This site on an SCP2 domain-containing protein from Alphaproteobacteria poses a problem of mixed chemistry. Its helices and loops place small hydrophobic side chains among acids, arginines, histidines and amides, so a binder has to cover nonpolar surface while satisfying the polar groups beside it.

Target sequence: MRERMRDGIAMAQTEKAPAGRQAQAAAQAVDEIETLLKAALTGDMSLGATLKFVHPGVDMLVIDGTKTPNEVHRRDVPADCTIHIDPVLNLNIFQRHIDQNVAFRQGHIRIVGDPTIVARLRPIMARNAGTVSD

Starting antibody Fv: VH: QVQLVQSGAEVKKPGASVKVSCKGSGYTFIDSYMHWVRQAPGQRLEWIGEILPFDGDARYNQKFKGRVTLTVDISASTAYMELSSLRSEDTAVYYCARQPGKGDYFDIWGQGTLVTVSS VL: DVVMTQSPLSLPVTPGEPASISCRSSQSLYSPVVGTSLNWYLQKPGQSPQLLIYGVSNRFSGVPDRFSGSGSGTDFTLKISRVEAEDVGVYYCMQNLYDPLTFGQGTKVEIK

Computed backbone of the complex, before any changes:
Amino acid sequence: MRERMRDGIAMAQTEKAPAGRQAQAAAQAVDEIETLLKAALTGDMSLGATLKFVHPGVDMLVIDGTKTPNEVHRRDVPADCTIHIDPVLNLNIFQRHIDQNVAFRQGHIRIVGDPTIVARLRPIMARNAGTVSD
Amino acid sequence: QVQLVQSGAEVKKPGASVKVSCKGSGYTFIDSYMHWVRQAPGQRLEWIGEILPFDGDARYNQKFKGRVTLTVDISASTAYMELSSLRSEDTAVYYCARQPGKGDYFDIWGQGTLVTVSS
Amino acid sequence: DVVMTQSPLSLPVTPGEPASISCRSSQSLYSPVVGTSLNWYLQKPGQSPQLLIYGVSNRFSGVPDRFSGSGSGTDFTLKISRVEAEDVGVYYCMQNLYDPLTFGQGTKVEIK
Repeated sequence: MRERMRDGIAMAQTEKAPAGRQAQAAAQAVDEIETLLKAALTGDMSLGATLKFVHPGVDMLVIDGTKTPNEVHRRDVPADCTIHIDPVLNLNIFQRHIDQNVAFRQGHIRIVGDPTIVARLRPIMARNAGTVSD
Repeated sequence: QVQLVQSGAEVKKPGASVKVSCKGSGYTFIDSYMHWVRQAPGQRLEWIGEILPFDGDARYNQKFKGRVTLTVDISASTAYMELSSLRSEDTAVYYCARQPGKGDYFDIWGQGTLVTVSS
Repeated sequence: DVVMTQSPLSLPVTPGEPASISCRSSQSLYSPVVGTSLNWYLQKPGQSPQLLIYGVSNRFSGVPDRFSGSGSGTDFTLKISRVEAEDVGVYYCMQNLYDPLTFGQGTKVEIK
């Protein structure tokens, strides 16, 4: 492909520390995502792998799906899939305000490792969120 | 209703800079993307760049690299495009356009801002 | 850059008659992640562009059903089944798959 899709790696984005109100928004987004994940992943449905979200300038979030129930923590450990994403964007995607495939195509998400692990996450979260039938 | 309202027409000399504003209303500003597109007289539409309102991350058409800066003021729900080192060929109508967070199309456009560059 | 080529560039029509506008891209606009990223806009005289069709064939809200889009890969068509006076203006195709985003030259539809 001569011209690149905008799914080009967010690879070269220098990690920058958010400043001021952006830093507060970024940290708050990580806290909200952690709360969502812990609530949605308490059941017997294991992710079956380790998935890591790396957020520039703020804490990462790790889902250890090798355990039952899945464990959510902020320790930097190796993962089967690592997602580099802005924390506010990540929250907007979890809240279904922004489509993750569009964000990925536009180059706002970088995935390292096995991307099929990400596909396993949403069915687990949807069942626990009570979004059945309708 | 969703609206994008742009700042008024500008007349500039070569070498100057211009900053065009685009205020969004009727939607959650950080749930979408803002694009800038221009149209010189009698020419096709030309994409300038995109900015994500929530972190100020922007990407640019390489044609404008080094001359264009996109910014946002989230508290004012306003996006800005600044174009520097103006030339006569930069005379155009400049549009902001919203891409909704769930789409890859521009569903709402601003009314346009005419920038005229003449000596 | 992906080149978007429209034909015809000028399309005089008689009211009530059909119109057809072709758009060709220099590369496929299909992505398995988001589908086919081909959109059509109408710019009426003195106005901003407005969205007509997205994703090749989806009519945007409020767009009359006389407008339809079709195509795949690199070849796309916008059809107006019965042209009305308010349909005059310049029609643009746009791709939003590759940077930079690019538009066709435009097709000026006018009443003859």

Residues are numbered sequentially along each chain, not by an antibody scheme. All structures, and every rise or fall in binding, are computed predictions that have not been checked by measurement.

## Heavy-chain G101R

Heavy-chain Gly101, in CDR-H3, forms a backbone-to-backbone hydrogen bond with target Asp99. Substituting arginine is computed to be strongly unfavorable against the starting design, which remains the running best. The mutant has no reliable pose, perhaps because such closely approaching backbones leave little room for a side chain.

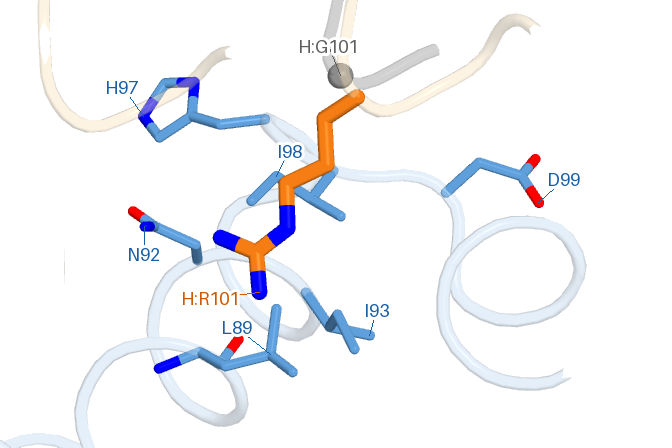
Heavy-chain G101R overlaid on the earlier pose, with the old residue gray, the new one orange, and target residues including His97, Ile98 and Asp99 blue. Each close-up shows one of several predicted models, with close polar atoms joined by dashes; the description keeps to bonds found in a majority of the models.

## Heavy-chain Y33T

Threonine replaces heavy-chain Tyr33, a CDR-H1 residue that rests against target His108. Predicted affinity is much lower. The complex cannot be modelled with confidence, but a short, branched side chain probably cannot reach the histidine.

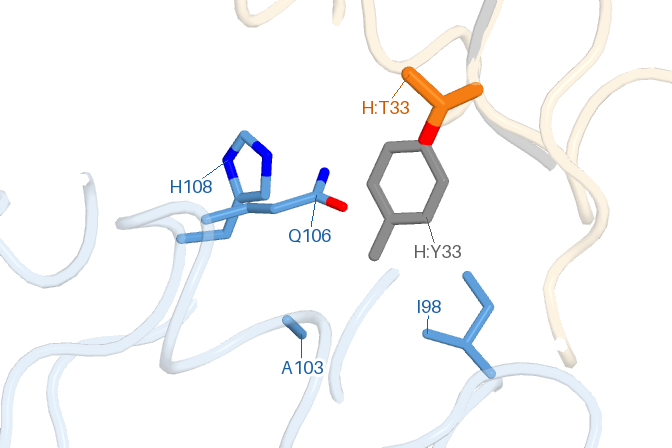
Heavy-chain Y33T overlaid near target Gln106 and His108.

## Heavy-chain K102S

In CDR-H3, heavy-chain Lys102 hydrogen-bonds to the backbone of target Arg96 and lies against His97. With serine here, the modelled interface deteriorates sharply. No dependable pose emerges, and serine is likely too short to keep either contact.

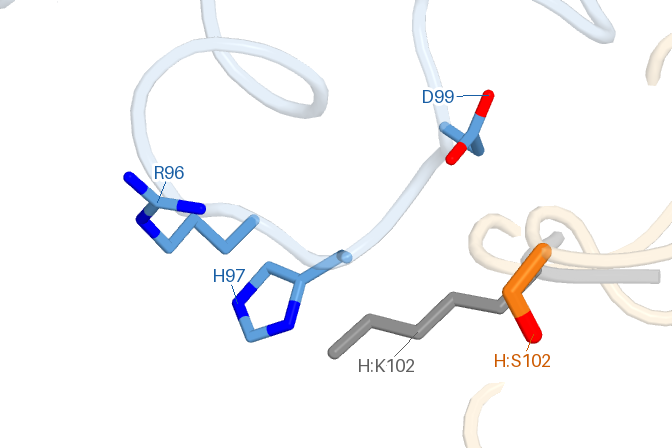
Heavy-chain K102S overlaid near target Arg96, His97 and Asp99.

## Light-chain Q27Y

Light-chain Gln27, in CDR-L1, only grazes target Glu3. Tyrosine in its place gives far lower predicted affinity and an uncertain pose. So slight an original contact does not explain the loss.

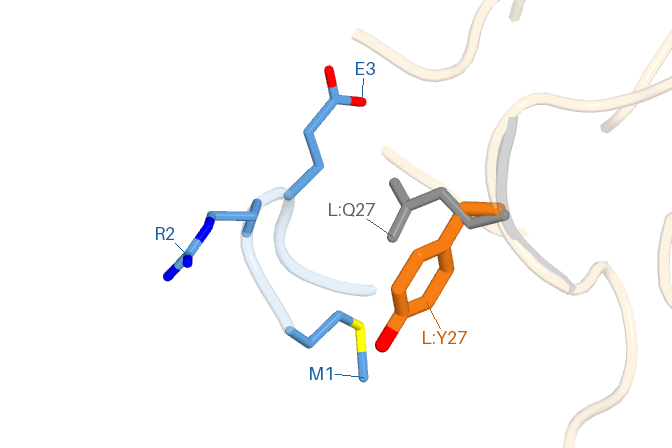
Light-chain Q27Y overlaid near target Met1, Arg2 and Glu3.

## Heavy-chain Y33W

This mutant enlarges the ring that heavy-chain Tyr33 presents to target His108. The substitution is computed to be unfavorable, though less so than threonine. Its geometry is uncertain, but tryptophan may retain some aromatic packing while fitting the space less well than tyrosine.

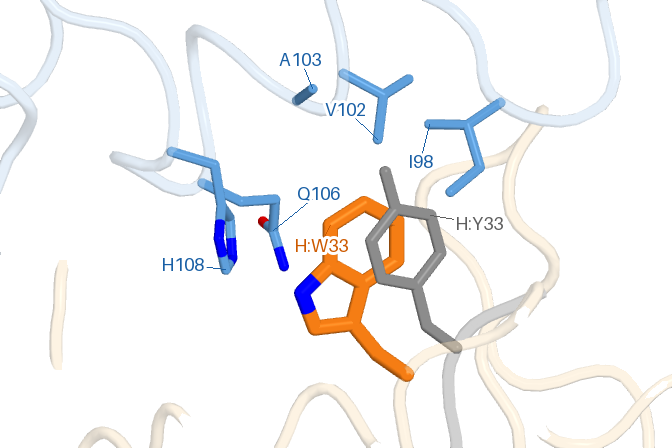
Heavy-chain Y33W with target Val102, Gln106 and His108.

## Light-chain S31L

Leucine replaces light-chain Ser31, which brushes target Met5 from CDR-L1. The modelled interface deteriorates greatly, leaving no trustworthy pose. Leucine might crowd the loop, although the contacts offer no clear cause.

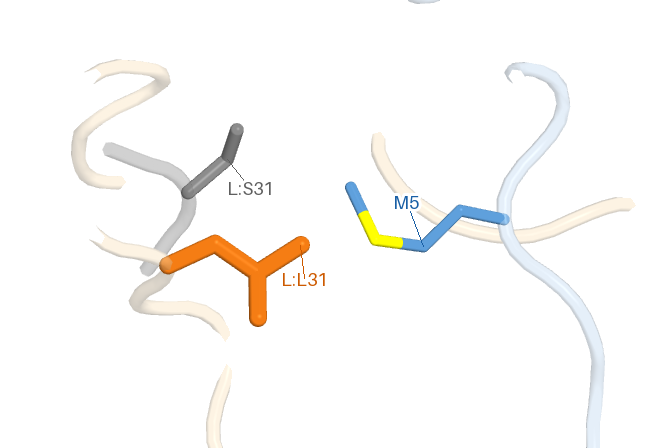
Light-chain S31L overlaid near target Met5.

## Heavy-chain E50N

Heavy-chain Glu50, in CDR-H2, hydrogen-bonds to target Gln106 and His108. Changing it to asparagine makes predicted affinity much lower. The new contacts cannot be assigned reliably, but a shorter, neutral side chain plausibly falls short of these partners.

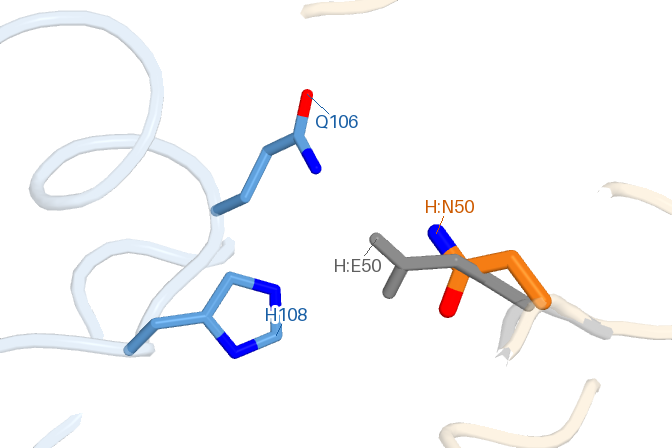
Heavy-chain E50N overlaid near target Gln106 and His108.

## Light-chain Q27K

Lysine brings a positive charge to light-chain position 27, where glutamine makes marginal contact with target Glu3. It is computed to be highly unfavorable, and no well-defined pose supports a salt bridge. Together with the tyrosine result, this suggests a role for glutamine that its contacts do not reveal.

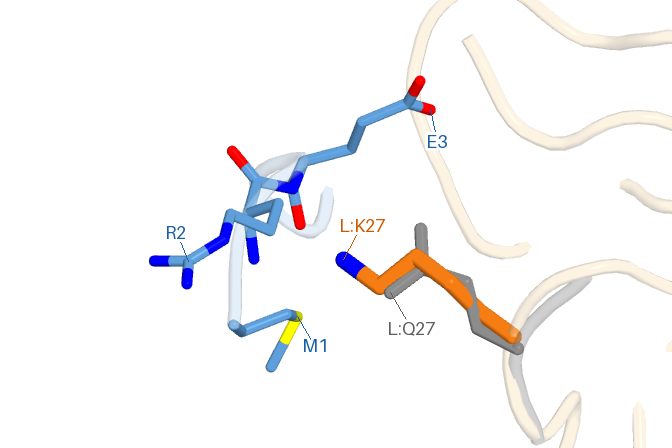
Light-chain Q27K overlaid near target Met1, Arg2 and Glu3.

## Heavy-chain D55N

Heavy-chain Asp55, in CDR-H2, sits against target Asp86, which carries the same charge. With asparagine, predicted affinity is higher, and this mutant becomes the running best. Asn55 keeps the packing and hydrogen-bonds to Asp86, so the likely gain is a repulsion exchanged for an attraction at almost the same size. Elsewhere, heavy-chain Asp31 gains a hydrogen bond to target His97, and heavy-chain Asp57 meets target Thr14.

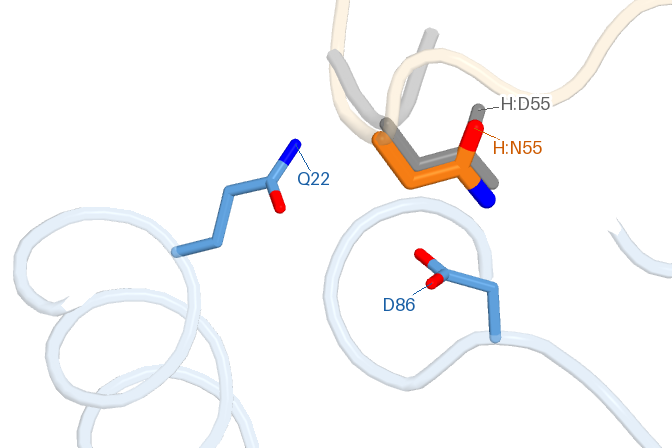
Heavy-chain D55N with target Gln22 and Asp86.

## Light-chain N96D

In the running best, light-chain Asn96 of CDR-L3 hydrogen-bonds through its backbone to target Arg6 and Arg105, and through its side chain to Arg6. Aspartate here is computed to be strongly unfavorable. It forms a salt bridge with Arg6 and keeps that backbone bond, but loses the one to Arg105. Heavy-chain Glu50 also loses its bond to target Gln106, while target Val102 trades light-chain Val34 for heavy-chain Asp104. These disruptions appear to outweigh the new charge pair.

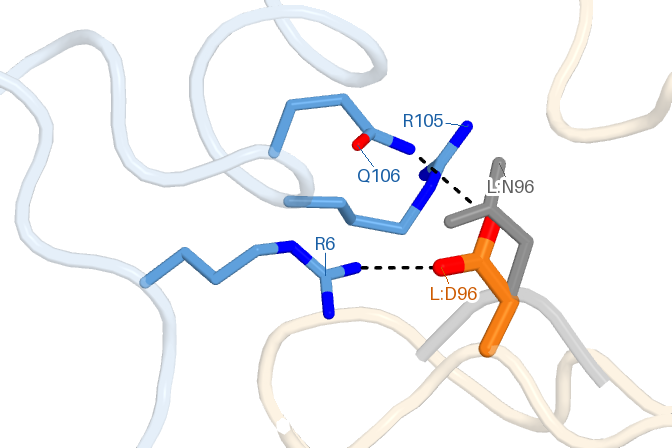
Light-chain N96D with target Arg6, Arg105 and Gln106.

## Light-chain N96E

Glutamate puts a longer acid in place of light-chain Asn96, the partner of target Arg6 and Arg105. Predicted affinity is lower than for the running best. The backbone bond to Arg105 survives, but the bonds to Arg6 go and the pose shifts. Heavy-chain Tyr33 gains contact with target Gln106, and heavy-chain Asp57 leaves target Thr14. Either acid seems to disturb a network that suits the neutral amide.

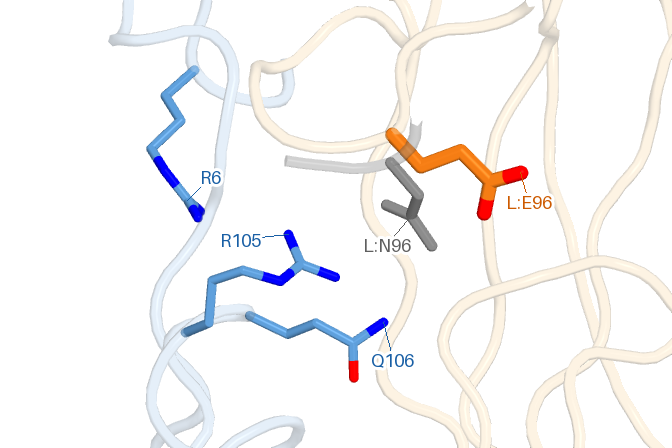
Light-chain N96E with target Arg6, Arg105 and Gln106.

## Heavy-chain Y33H

Histidine offers a smaller, more polar ring where heavy-chain Tyr33 meets target His108. The modelled interface deteriorates severely, and the pose is unresolved. Taken with threonine and tryptophan, this suggests that the position needs tyrosine's particular size and shape.

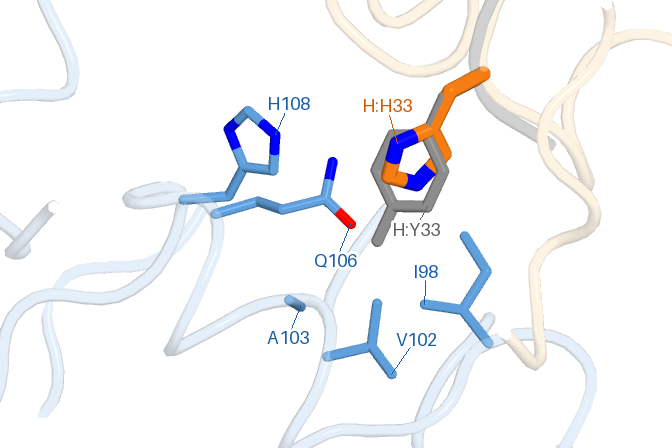
Heavy-chain Y33H overlaid near target Val102, Gln106 and His108.

## Heavy-chain F54Q

Glutamine replaces heavy-chain Phe54 of CDR-H2, which in the running best covers target Val88, Leu89 and Ile98. The modelled interface improves, and the substitution is carried forward with D55N. Gln54 retains only the Val88 contact, while heavy-chain Tyr33 extends its packing to target Val102 and Gln106. The local contacts do not explain the gain, but removing the rigid ring may let neighboring residues settle closer.

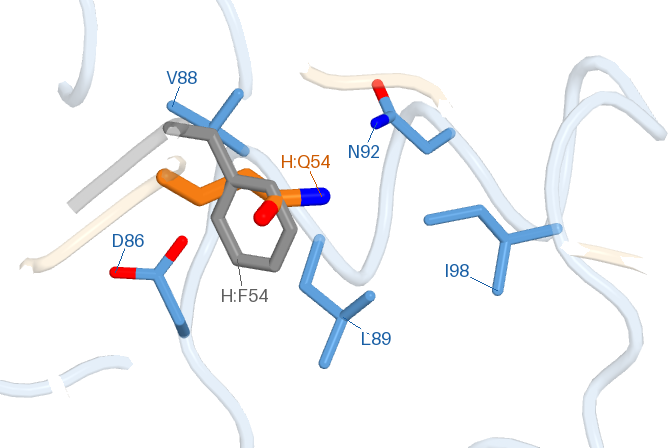
Heavy-chain F54Q with target Val88, Leu89, Asn92 and Ile98.

## Heavy-chain G101R on F54Q/D55N

Arginine again replaces heavy-chain Gly101, whose backbone still pairs with that of target Asp99. Predicted affinity is far lower than for the running best. Once more there is no credible pose, suggesting that the CDR-H2 substitutions have opened no room here.

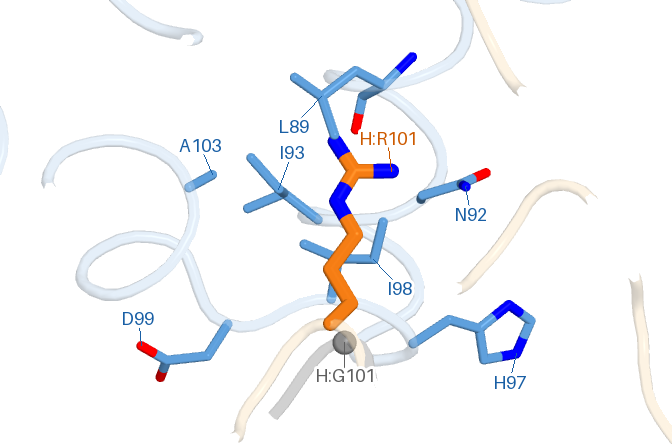
Heavy-chain G101R overlaid near target His97, Ile98, Asp99 and Ala103.

## Heavy-chain D31Y

Heavy-chain Asp31, in CDR-H1, touches and hydrogen-bonds to target His97. Tyrosine is computed to be favorable and joins the running best. It preserves both interactions and also lies against target Asn92, which gains a hydrogen bond from heavy-chain Gln54. The backbone of heavy-chain Ile30 gives up its bond to Asn92, and light-chain Leu97 leaves target Met5. The ring's broader coverage probably more than repays these losses.

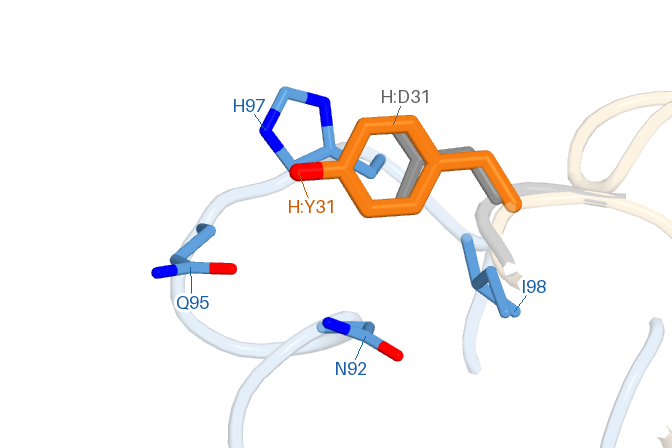
Heavy-chain D31Y with target Asn92, Gln95 and His97.

## Heavy-chain G101S

Serine adds a small side chain at heavy-chain Gly101, the backbone partner of target Asp99. The modelled interface deteriorates sharply. Ser101 bonds to the backbone of target His97 and touches Ile98, but the Asp99 pairing disappears, and heavy-chain Lys102 loses target Arg96 and His97. Light-chain Val34 also leaves target Val102, although light-chain Leu97 regains target Met5. Even a small side chain seems to upset the fit of this loop.

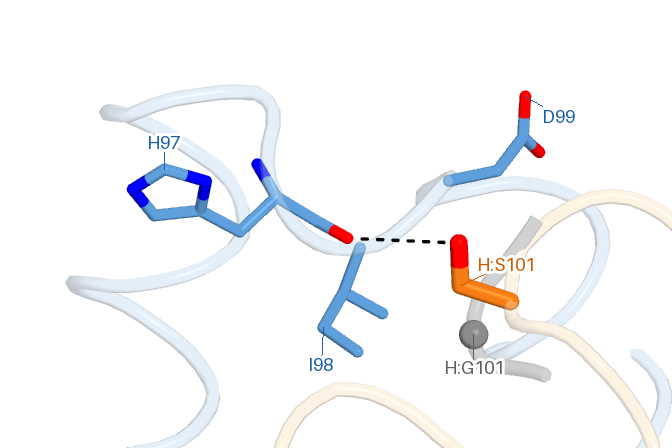
Heavy-chain G101S with target His97, Ile98 and Asp99.

## Heavy-chain E50W

Tryptophan replaces heavy-chain Glu50, which in the running best hydrogen-bonds to target His108. Predicted affinity is much lower. The indole lies against target Gln106 and His108 without that bond, and the pose shifts. Heavy-chain Leu52 loses target Leu89 and His108, and heavy-chain Gln54 loses target Val88. New hydrogen bonds join heavy-chain Tyr33 to target His108 and the light-chain Val34 backbone to target Arg105, but the bulky ring probably pries CDR-H2 away.

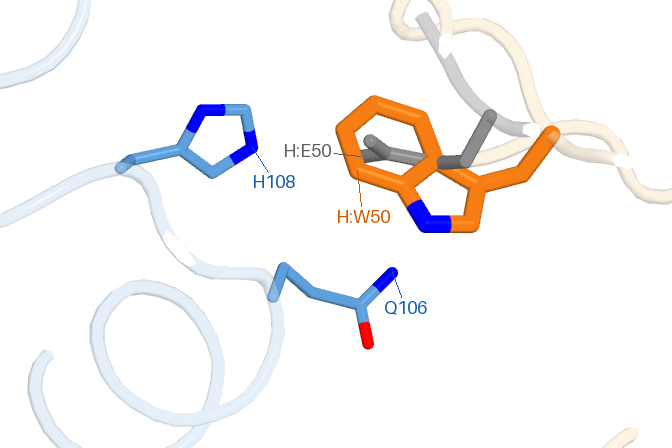
Heavy-chain E50W with target Gln106 and His108.

## What the predictions favor

The best design overall carries heavy-chain D31Y/F54Q/D55N, with a confidently modelled interface and much higher predicted affinity than the start.

Its sequence: VH: QVQLVQSGAEVKKPGASVKVSCKGSGYTFIYSYMHWVRQAPGQRLEWIGEILPQNGDARYNQKFKGRVTLTVDISASTAYMELSSLRSEDTAVYYCARQPGKGDYFDIWGQGTLVTVSS VL: DVVMTQSPLSLPVTPGEPASISCRSSQSLYSPVVGTSLNWYLQKPGQSPQLLIYGVSNRFSGVPDRFSGSGSGTDFTLKISRVEAEDVGVYYCMQNLYDPLTFGQGTKVEIK

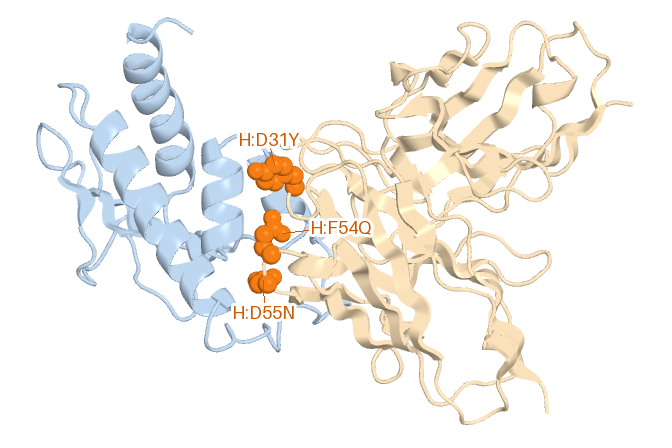
The whole final complex, with the target pale blue, the binder pale orange and side chains that differ from the start as orange spheres.

The predictions favor a heavy chain that meets the target's Arg96 to Asp99 loop closely, with glycine at 101 for backbone pairing and a long lysine at 102. Target His108 is best served by the ring of heavy-chain Tyr33 and a hydrogen bond from heavy-chain Glu50, and smaller and larger replacements both fare worse. Around target Asp86, Val88 and Asn92, the preferred heavy-chain residues are neutral and able to hydrogen-bond: asparagine at 55, glutamine at 54 and tyrosine at 31.

On the light chain, Val34, Asn96 and Leu97 gather around target Arg105, and the amide at 96 is preferred to either acid. Light-chain Gln27 and Ser31 are best kept despite their faint starting contacts. The predictions argue against an acid facing target Asp86, a side chain at heavy-chain 101, and charges added merely because an opposite charge lies nearby.